# Review of an antibody Fv against a cysteinyl-tRNA synthetase related protein

The starting design is an antibody Fv that sits across loops and neighbouring strands and helices of a cysteinyl-tRNA synthetase related protein from Hydrogenibacillus. All structures and outcomes here are computed predictions about the interface, not measurements.

Target sequence: MHYRHIGDRFDIESYKYDGKLHRRWSGNLLLADGRRIICGNDRVAVTEADGTTWTTREPAICFFDRREWFNVIAMLREDGVHFYCNISTPAEWRRGTLTYVDLDLDVRVTPDGEVEVLDKEEFRVNRERYAYPLKVVTQARRALGRLLRLIQARRPPFDPDVVHRYHARFVRLVGS

Starting design: VH: EVQLVESGGGLIQPGGSLRLSCAASGLDYFFLNMHWVRQAPGKGLEWVSVLRFLDEKHYADSVKGRFTISRNNSKNTLYLQMNSLRAEDTAIYYCARVQAVNDFSWGQGTLVTVSS VL: DIQMTQSPSSVSASVGDRVTITCRASQGIGNELAWYQQKPGKAPQLLIYAASRLGSGVPPRFSGSGSGTDFTLTITSLQPEDFASYYCQQTYKSPSYTFGGGTKVEIK

Backbone model:
Amino acid sequence: MHYRHIGDRFDIESYKYDGKLHRRWSGNLLLADGRRIICGNDRVAVTEADGTTWTTREPAICFFDRREWFNVIAMLREDGVHFYCNISTPAEWRRGTLTYVDLDLDVRVTPDGEVEVLDKEEFRVNRERYAYPLKVVTQARRALGRLLRLIQARRPPFDPDVVHRYHARFVRLVGS
Amino acid sequence: EVQLVESGGGLIQPGGSLRLSCAASGLDYFFLNMHWVRQAPGKGLEWVSVLRFLDEKHYADSVKGRFTISRNNSKNTLYLQMNSLRAEDTAIYYCARVQAVNDFSWGQGTLVTVSS
Amino acid sequence: DIQMTQSPSSVSASVGDRVTITCRASQGIGNELAWYQQKPGKAPQLLIYAASRLGSGVPPRFSGSGSGTDFTLTITSLQPEDFASYYCQQTYKSPSYTFGGGTKVEIK
Repeated sequence: MHYRHIGDRFDIESYKYDGKLHRRWSGNLLLADGRRIICGNDRVAVTEADGTTWTTREPAICFFDRREWFNVIAMLREDGVHFYCNISTPAEWRRGTLTYVDLDLDVRVTPDGEVEVLDKEEFRVNRERYAYPLKVVTQARRALGRLLRLIQARRPPFDPDVVHRYHARFVRLVGS
Repeated sequence: EVQLVESGGGLIQPGGSLRLSCAASGLDYFFLNMHWVRQAPGKGLEWVSVLRFLDEKHYADSVKGRFTISRNNSKNTLYLQMNSLRAEDTAIYYCARVQAVNDFSWGQGTLVTVSS
Repeated sequence: DIQMTQSPSSVSASVGDRVTITCRASQGIGNELAWYQQKPGKAPQLLIYAASRLGSGVPPRFSGSGSGTDFTLTITSLQPEDFASYYCQQTYKSPSYTFGGGTKVEIK
């Protein structure tokens, strides 16, 4: 049995539906309340599916949920908070690693509130390619609708003040 | 480094039943699709079954209705229940999983012989 | 399911020869093709993934090429340890990652 404490570093791994690794990175825990898992990172290594690595250049606050079929990455840039949202299976702990399955659809939100749904064609192709079960397709579509409503209403995590509060907590924890 | 070890093979009469096991060390099954692949003596590789995320199951037409794939996550073990066995089910049965670099990681196999 | 057609079914060759094995998919699979080597009594071992990328520890005399539907495995300067069966596998469309029928390479 392993418990996680606020400030602990952990790896985050996403997979495509066929079980292949999609991306690996990391964060430091800011909140875990049985459902929500919130972490921060800054200048962390990212490993892509082909094994290549790069280093992030901006702070981010990552919002995961153990029941919602999406996660939200809030990137703190000079012009404001940018959101990158993944339609995915709910996050789950695998020993010390947080994992989820990427379901192709993404939503990007700019600081001025412009919203773009990305990779609709990828979802359509991969639904057939990976033979997504009907229940997975249904959950992905419901999650997209739910995500767009949260964005429009500026409900957390799409309130920049919430993002800045978690970032301040991150800075205090890691002293950067 | 996940290691896969198959067991439960043996000699069985046509119409009989047998359960194969695949023990995995290391990673949790949740994050990997698990496959059974078989090879009849002197023949090529034939995909048999997969267990995917959320316990979704698929089977080759040749075994559909007779074979059942399942797992026990607490034991980190994959199973293949084989019922109504036929002579053409005689094969080495491998369990396999997708690795991070888009290839199968294979067990060493367990022999099933179906003979009257 | 995507059918994989592999040829030839067997080939006899001498040490030093160049051996070419082909694999054709029944529909486009991009570069999502793997090649395996299987020696008698052993499980298959990865040679090539993503159509052309060498697996770990694989000698450079092995190479893969192709995309879409037509793929080739080439062994330049065949060695005695290359006596084995070779299989292609499509890794594009799940759940059934289908295999070619195999090619047995026999050393004269």

Binder residues are marked HC (heavy chain) or LC (light chain), and unmarked residues are the target's. Numbering is sequential along each chain.

The target loop from Tyr17 to Leu21 lies at the centre of the site. HC Arg52, HC Phe53 and HC Glu56 gather around Tyr17, while HC Asn33 and LC Tyr97 hydrogen-bond to Asp18. CDR-H3 covers Gly19 through Leu21, and LC Glu32 forms salt bridges with Lys20 and Arg129. On the flanks, CDR-H1 rests against Arg94 and CDR-L3 meets Arg129 and Tyr130.

## HC p.Tyr29Ser and HC p.Glu56Asp

In the prediction, HC p.Tyr29Ser with HC p.Glu56Asp appears beneficial to binding. HC Tyr29 has no stable contact, whereas the serine's backbone hydrogen-bonds to Arg94. The shorter HC Asp56 stays against Pro133 but gives up glutamate's bond to Tyr17.

Elsewhere, the HC Phe53 backbone gains a hydrogen bond to Tyr17, and LC Arg53 gains one to the Asp50 backbone. Smaller side chains may let the loops settle better, though neither edit can take the credit alone. This candidate becomes the running best.

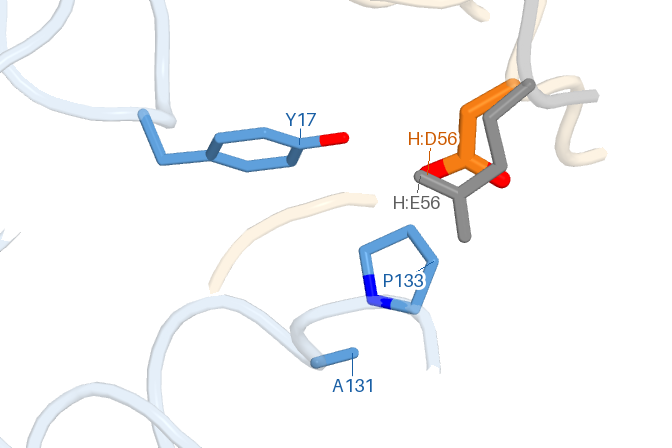
HC p.Glu56Asp near target Tyr17, Ala131 and Pro133, with the old side chain gray, the new one orange and target residues blue. Throughout, dashed lines are the polar contacts of just the one model drawn; the text counts only contacts that most of the models share.

## LC p.Tyr92Ser and LC p.Tyr97Pro

The computed verdict on LC p.Tyr92Ser with LC p.Tyr97Pro is reduced binding. LC Tyr92 lies against Arg129 and bonds to it through the backbone, while serine only grazes Arg129 and Tyr130. LC Pro97 loses the tyrosine's hydrogen bond and packing with Asp18. The links from HC Ser29 to Arg94 and HC Val98 to Lys20 also go. Either edit could be responsible, and neither is kept.

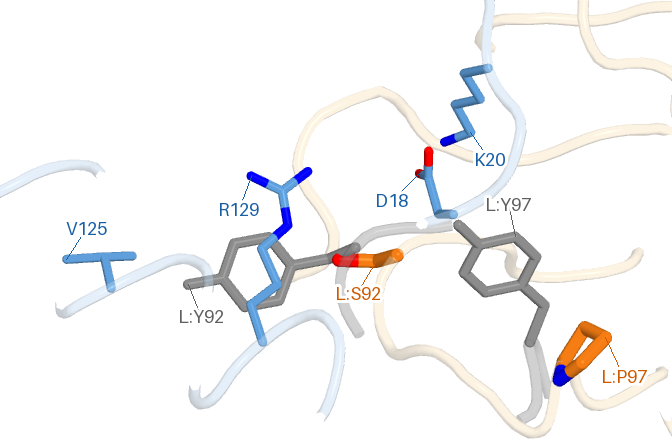
LC p.Tyr92Ser and LC p.Tyr97Pro with target Asp18, Lys20, Val125 and Arg129.

## HC p.Asp28Thr

If the binder takes on HC p.Asp28Thr, its predicted engagement with the target will likely be preserved. The aspartate only brushes Arg94 and Arg95, and threonine makes no lasting contact. HC Ser29 loses its bond to Arg94 and HC Val98 leaves Lys20, which suggests that these contacts are dispensable. The running best stays as it is.

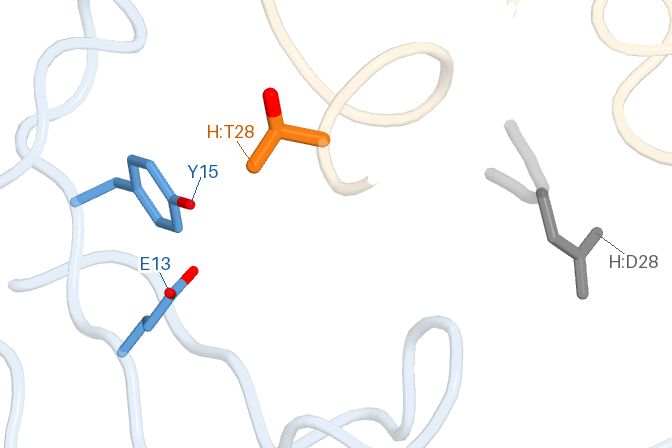
HC p.Asp28Thr, with the old binder laid onto the new pose, near target Glu13 and Tyr15.

## HC p.Leu27Tyr and HC p.Leu54Val

As modelled, HC p.Leu27Tyr with HC p.Leu54Val appears detrimental to binding. HC position 27 skims Arg95 with either side chain. HC Leu54 touches Trp69 and Lys135, whereas valine keeps only Lys135, adding a backbone hydrogen bond to it. HC Val98 comes away from Gly19 and Lys20, and HC Ser29 loses its Arg94 bond. Valine's shorter reach may contribute, but the edits are not separated. Both are dropped.

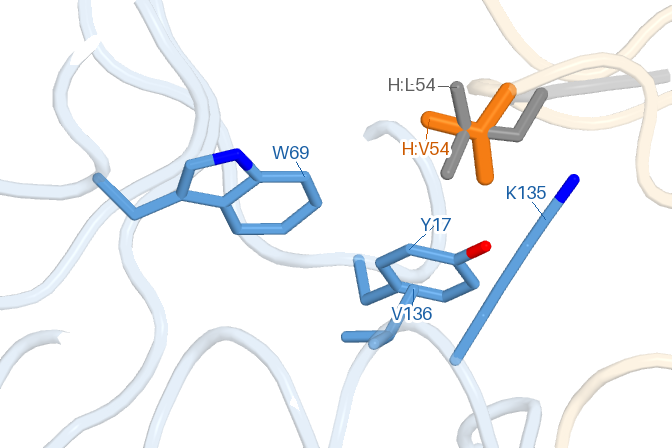
HC p.Leu54Val with target Tyr17, Trp69, Lys135 and Val136.

## HC p.Val101Met and LC p.Arg53His

The predicted verdict on HC p.Val101Met with LC p.Arg53His is reduced binding. Methionine loses valine's faint contact with Ala49, and histidine, shorter than arginine, loses the hydrogen bond to the Asp50 backbone. HC Asn102 gains a bond to Asp18, but HC Val98 leaves Gly19 and Lys20, and the LC Thr91 backbone releases Lys20. A looser fit on the central loop may explain the result. The running best stands.

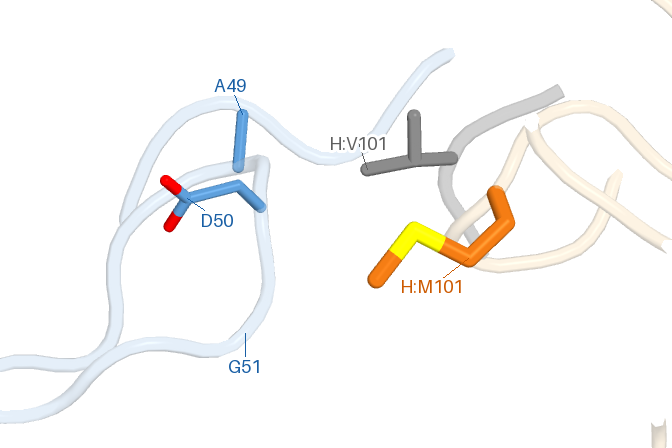
HC p.Val101Met with target Ala49, Asp50 and Gly51.

## HC p.Arg52Gly, LC p.Thr91Ile and LC p.Tyr92Arg

If the binder takes on HC p.Arg52Gly, LC p.Thr91Ile and LC p.Tyr92Arg, its engagement is expected to be severely impaired. HC Arg52 lies against Tyr17 and hydrogen-bonds to the backbones of Tyr130 and Ala131, none of which glycine does. LC Ile91 keeps the backbone bond to Lys20 and adds packing. LC Arg92 retains the Arg129 contacts but brings like charges together.

HC Ser29 and HC Phe53 also lose their backbone bonds, and HC Leu54 leaves Lys135. The missing arginine and the repulsion are both plausible causes. None of these edits is kept.

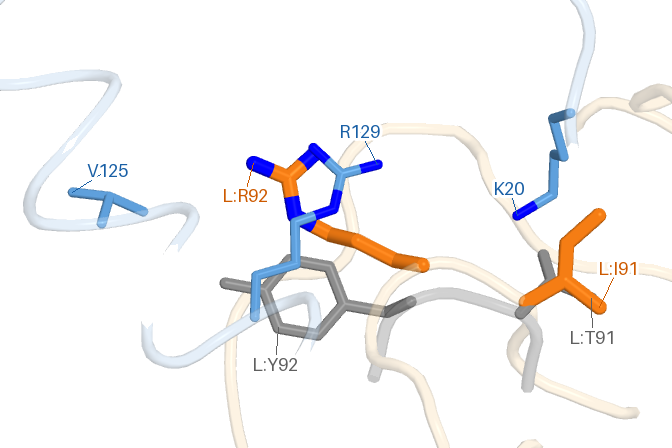
LC p.Tyr92Arg and LC p.Thr91Ile with target Lys20, Val125 and Arg129.

## LC p.Tyr49Glu and LC p.Tyr92Glu

LC p.Tyr49Glu with LC p.Tyr92Glu appears detrimental to predicted binding. The framework residue LC Tyr49 lightly meets Asp50, and glutamate loses that contact. LC Glu92 keeps the backbone bond and packing with Arg129 and adds a salt bridge. The contacts alone do not explain the decline, although an acid near Asp50 or the loss of aromatic surface could outweigh the new bridge. The candidate is set aside.

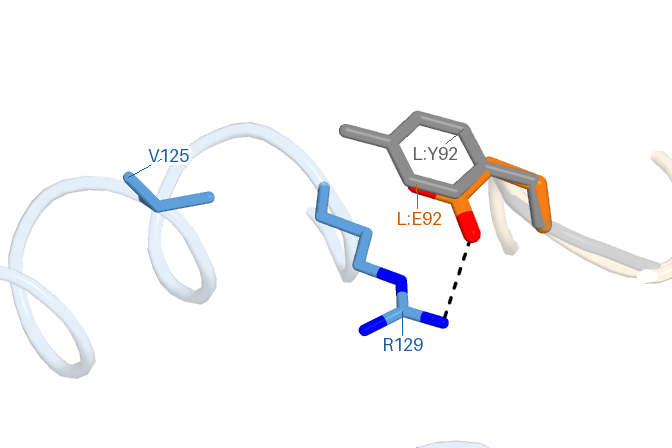
LC p.Tyr92Glu with target Val125 and Arg129.

## HC p.Asp28Thr, HC p.Phe53Pro and LC p.Lys93Arg

The modelled verdict on HC p.Asp28Thr, HC p.Phe53Pro and LC p.Lys93Arg is essentially unchanged binding. HC Thr28 again lacks a stable contact, and LC Arg93 brushes Glu128 and Arg129 as lysine does. HC Pro53 reproduces phenylalanine's backbone bond to Tyr17 and its packing against Tyr17 and Val101, so a compact nonpolar ring seems sufficient. HC Asn33 gains a bond to the Gly19 backbone, while HC Val98 leaves Lys20. The running best is retained.

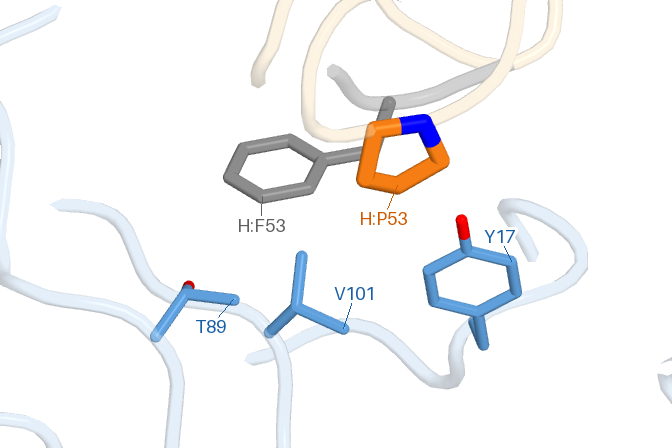
HC p.Phe53Pro with target Tyr17, Thr89 and Val101.

## HC p.Asp56Leu

If the binder takes on HC p.Asp56Leu, its modelled engagement will likely be greatly impaired. Aspartate rests against Pro133, but with leucine the binder cannot be placed reliably, so the new contacts are unknown. Since glutamate and aspartate both support a complex, this position may need a polar or acidic group. The edit is discarded.

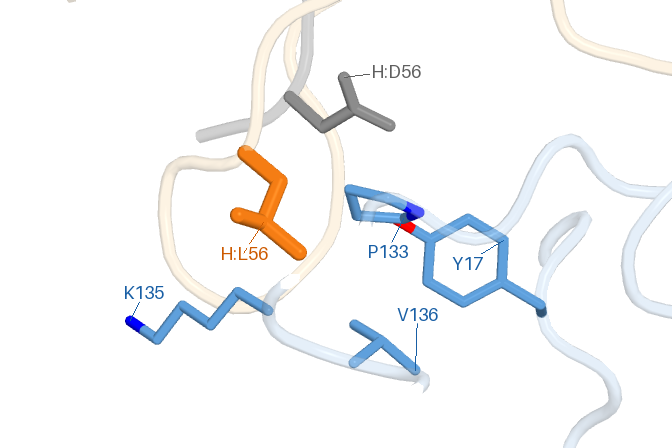
HC p.Asp56Leu with target Tyr17, Pro133, Lys135 and Val136.

## HC p.Leu32Ile, HC p.Asn33Asp and HC p.Val101Tyr

Together, HC p.Leu32Ile, HC p.Asn33Asp and HC p.Val101Tyr appear highly detrimental to computed binding. In the running best, HC Leu32 meets Tyr15 and HC Val101 grazes Ala49, while HC Asn33 touches Gly19 and bonds to the Tyr17 and Asp18 backbones. The candidate has no trustworthy pose for comparison. Negative charge beside Asp18 is one possible cause, as are altered branching and added bulk. All are dropped.

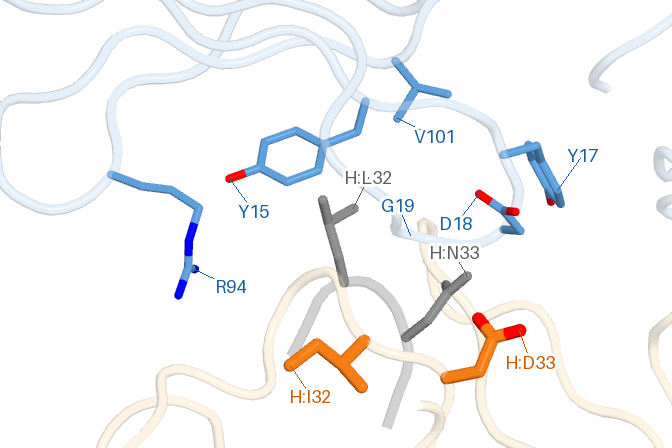
HC p.Asn33Asp and HC p.Leu32Ile with target Tyr15, Tyr17, Asp18 and Gly19.

## LC p.Tyr97Gln

The predicted verdict on LC p.Tyr97Gln is improved binding. Tyrosine hydrogen-bonds to Asp18 and presses against it, whereas glutamine has no persistent contact. LC Ser94 also loses its packing with Tyr130. These losses do not explain the gain, but a slimmer polar side chain may fit more easily beside the central loop. This candidate becomes the running best.

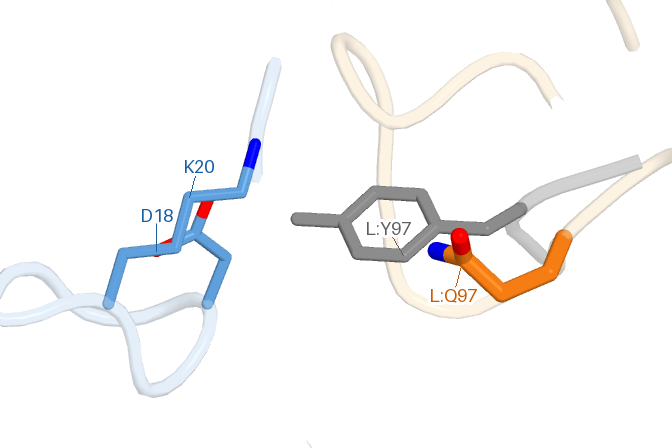
LC p.Tyr97Gln with target Asp18 and Lys20.

## HC p.Phe30Leu, HC p.Asn33Val and HC p.Phe53Pro

If the binder takes on HC p.Phe30Leu, HC p.Asn33Val and HC p.Phe53Pro, its engagement is predicted to be enhanced. HC Phe30 has no stable contact in the running best, while leucine bonds to Arg94 through its backbone. HC Val33 trades asparagine's hydrogen bonds for packing against Asp18 and Gly19, and HC Pro53 preserves the Tyr17 and Val101 contacts.

LC Ser94 gains packing with Asp18 and Tyr130, and LC Thr91 loses a hydrogen bond to Lys20. A closer shape match may underlie the gain, which belongs to the edits as a group. All three enter the running best.

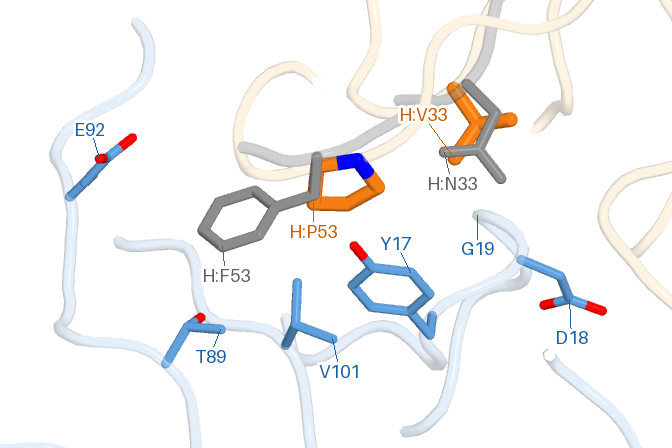
HC p.Phe53Pro and HC p.Asn33Val with target Tyr17, Asp18, Gly19 and Val101.

## LC p.Lys93Asn

In the model, LC p.Lys93Asn appears detrimental to binding. Both side chains lie against Arg129, so the contacts offer no explanation. Length or positive charge may matter, which would fit the tolerance of arginine in an earlier combination. Lysine stays.

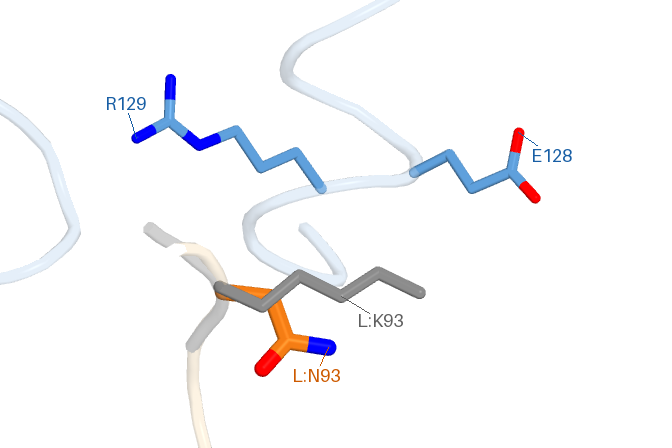
LC p.Lys93Asn with target Glu128 and Arg129.

## LC p.Glu32Asp

The computed verdict on LC p.Glu32Asp is roughly unchanged binding. The shorter acid keeps the salt bridges with Lys20 and Arg129, suggesting that charge matters more than reach. LC Thr91 gains a hydrogen bond to Lys20 as HC Asn102 loses its packing there. The running best keeps glutamate.

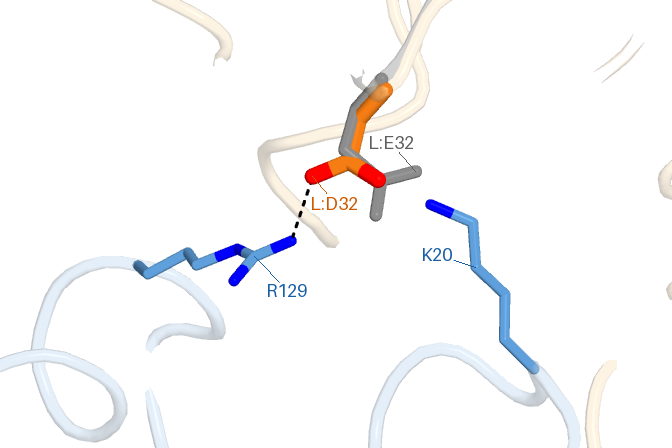
LC p.Glu32Asp with target Lys20 and Arg129.

## HC p.Ala100Pro

If the binder takes on HC p.Ala100Pro, its engagement is expected to be preserved. Alanine and proline both rest against Leu21, where either small nonpolar residue seems to serve. The edit is not carried forward.

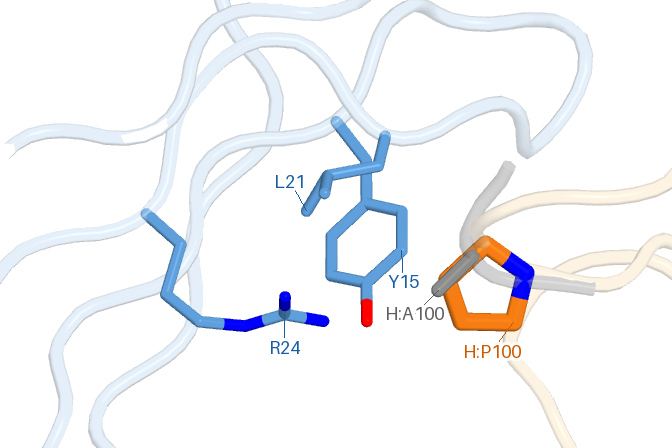
HC p.Ala100Pro with target Tyr15, Leu21 and Arg24.

## The resulting design and what the target wants

The best design overall combines HC p.Tyr29Ser, HC p.Phe30Leu, HC p.Asn33Val, HC p.Phe53Pro, HC p.Glu56Asp and LC p.Tyr97Gln. It has a confidently modelled interface and is predicted to bind far better than the start.

Final design: VH: EVQLVESGGGLIQPGGSLRLSCAASGLDSLFLVMHWVRQAPGKGLEWVSVLRPLDDKHYADSVKGRFTISRNNSKNTLYLQMNSLRAEDTAIYYCARVQAVNDFSWGQGTLVTVSS VL: DIQMTQSPSSVSASVGDRVTITCRASQGIGNELAWYQQKPGKAPQLLIYAASRLGSGVPPRFSGSGSGTDFTLTITSLQPEDFASYYCQQTYKSPSQTFGGGTKVEIK

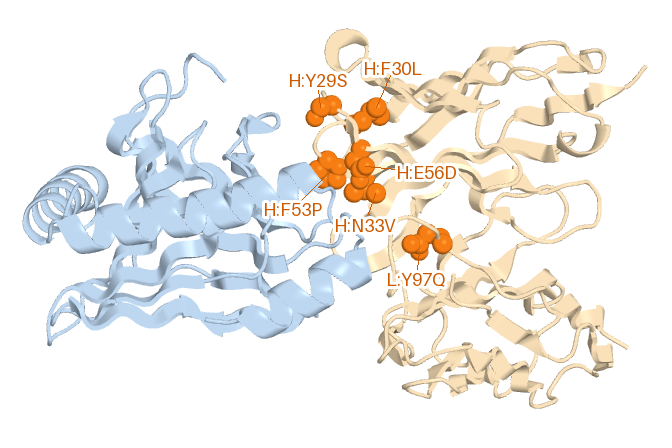
The whole final complex, with the target pale blue, the binder pale orange and side chains that differ from the start as orange spheres.

The predictions favor a close fit around the target's Tyr17 to Leu21 loop, with compact nonpolar residues at HC 33, HC 53 and HC 100, and glutamine over tyrosine at LC 97. On the heavy-chain flanks, they favor a CDR-H1 backbone bond to Arg94, HC Arg52 spanning Tyr17 and the Tyr130 and Ala131 backbones, HC Leu54 against Trp69, and an acid at HC 56. In the light chain, they favor either acid at LC 32 for Lys20 and Arg129, tyrosine at LC 92, a long basic residue at LC 93, and LC Arg53 reaching Asp50. Several of these preferences rest on grouped edits and remain tentative.

The clearest things to avoid are leucine at HC 56 and asparagine at LC 93. Grouped edits also caution against removing HC Arg52, placing an acid at HC 33 or putting either charge at LC 92. An added hydrogen bond or salt bridge does not by itself ensure better predicted binding.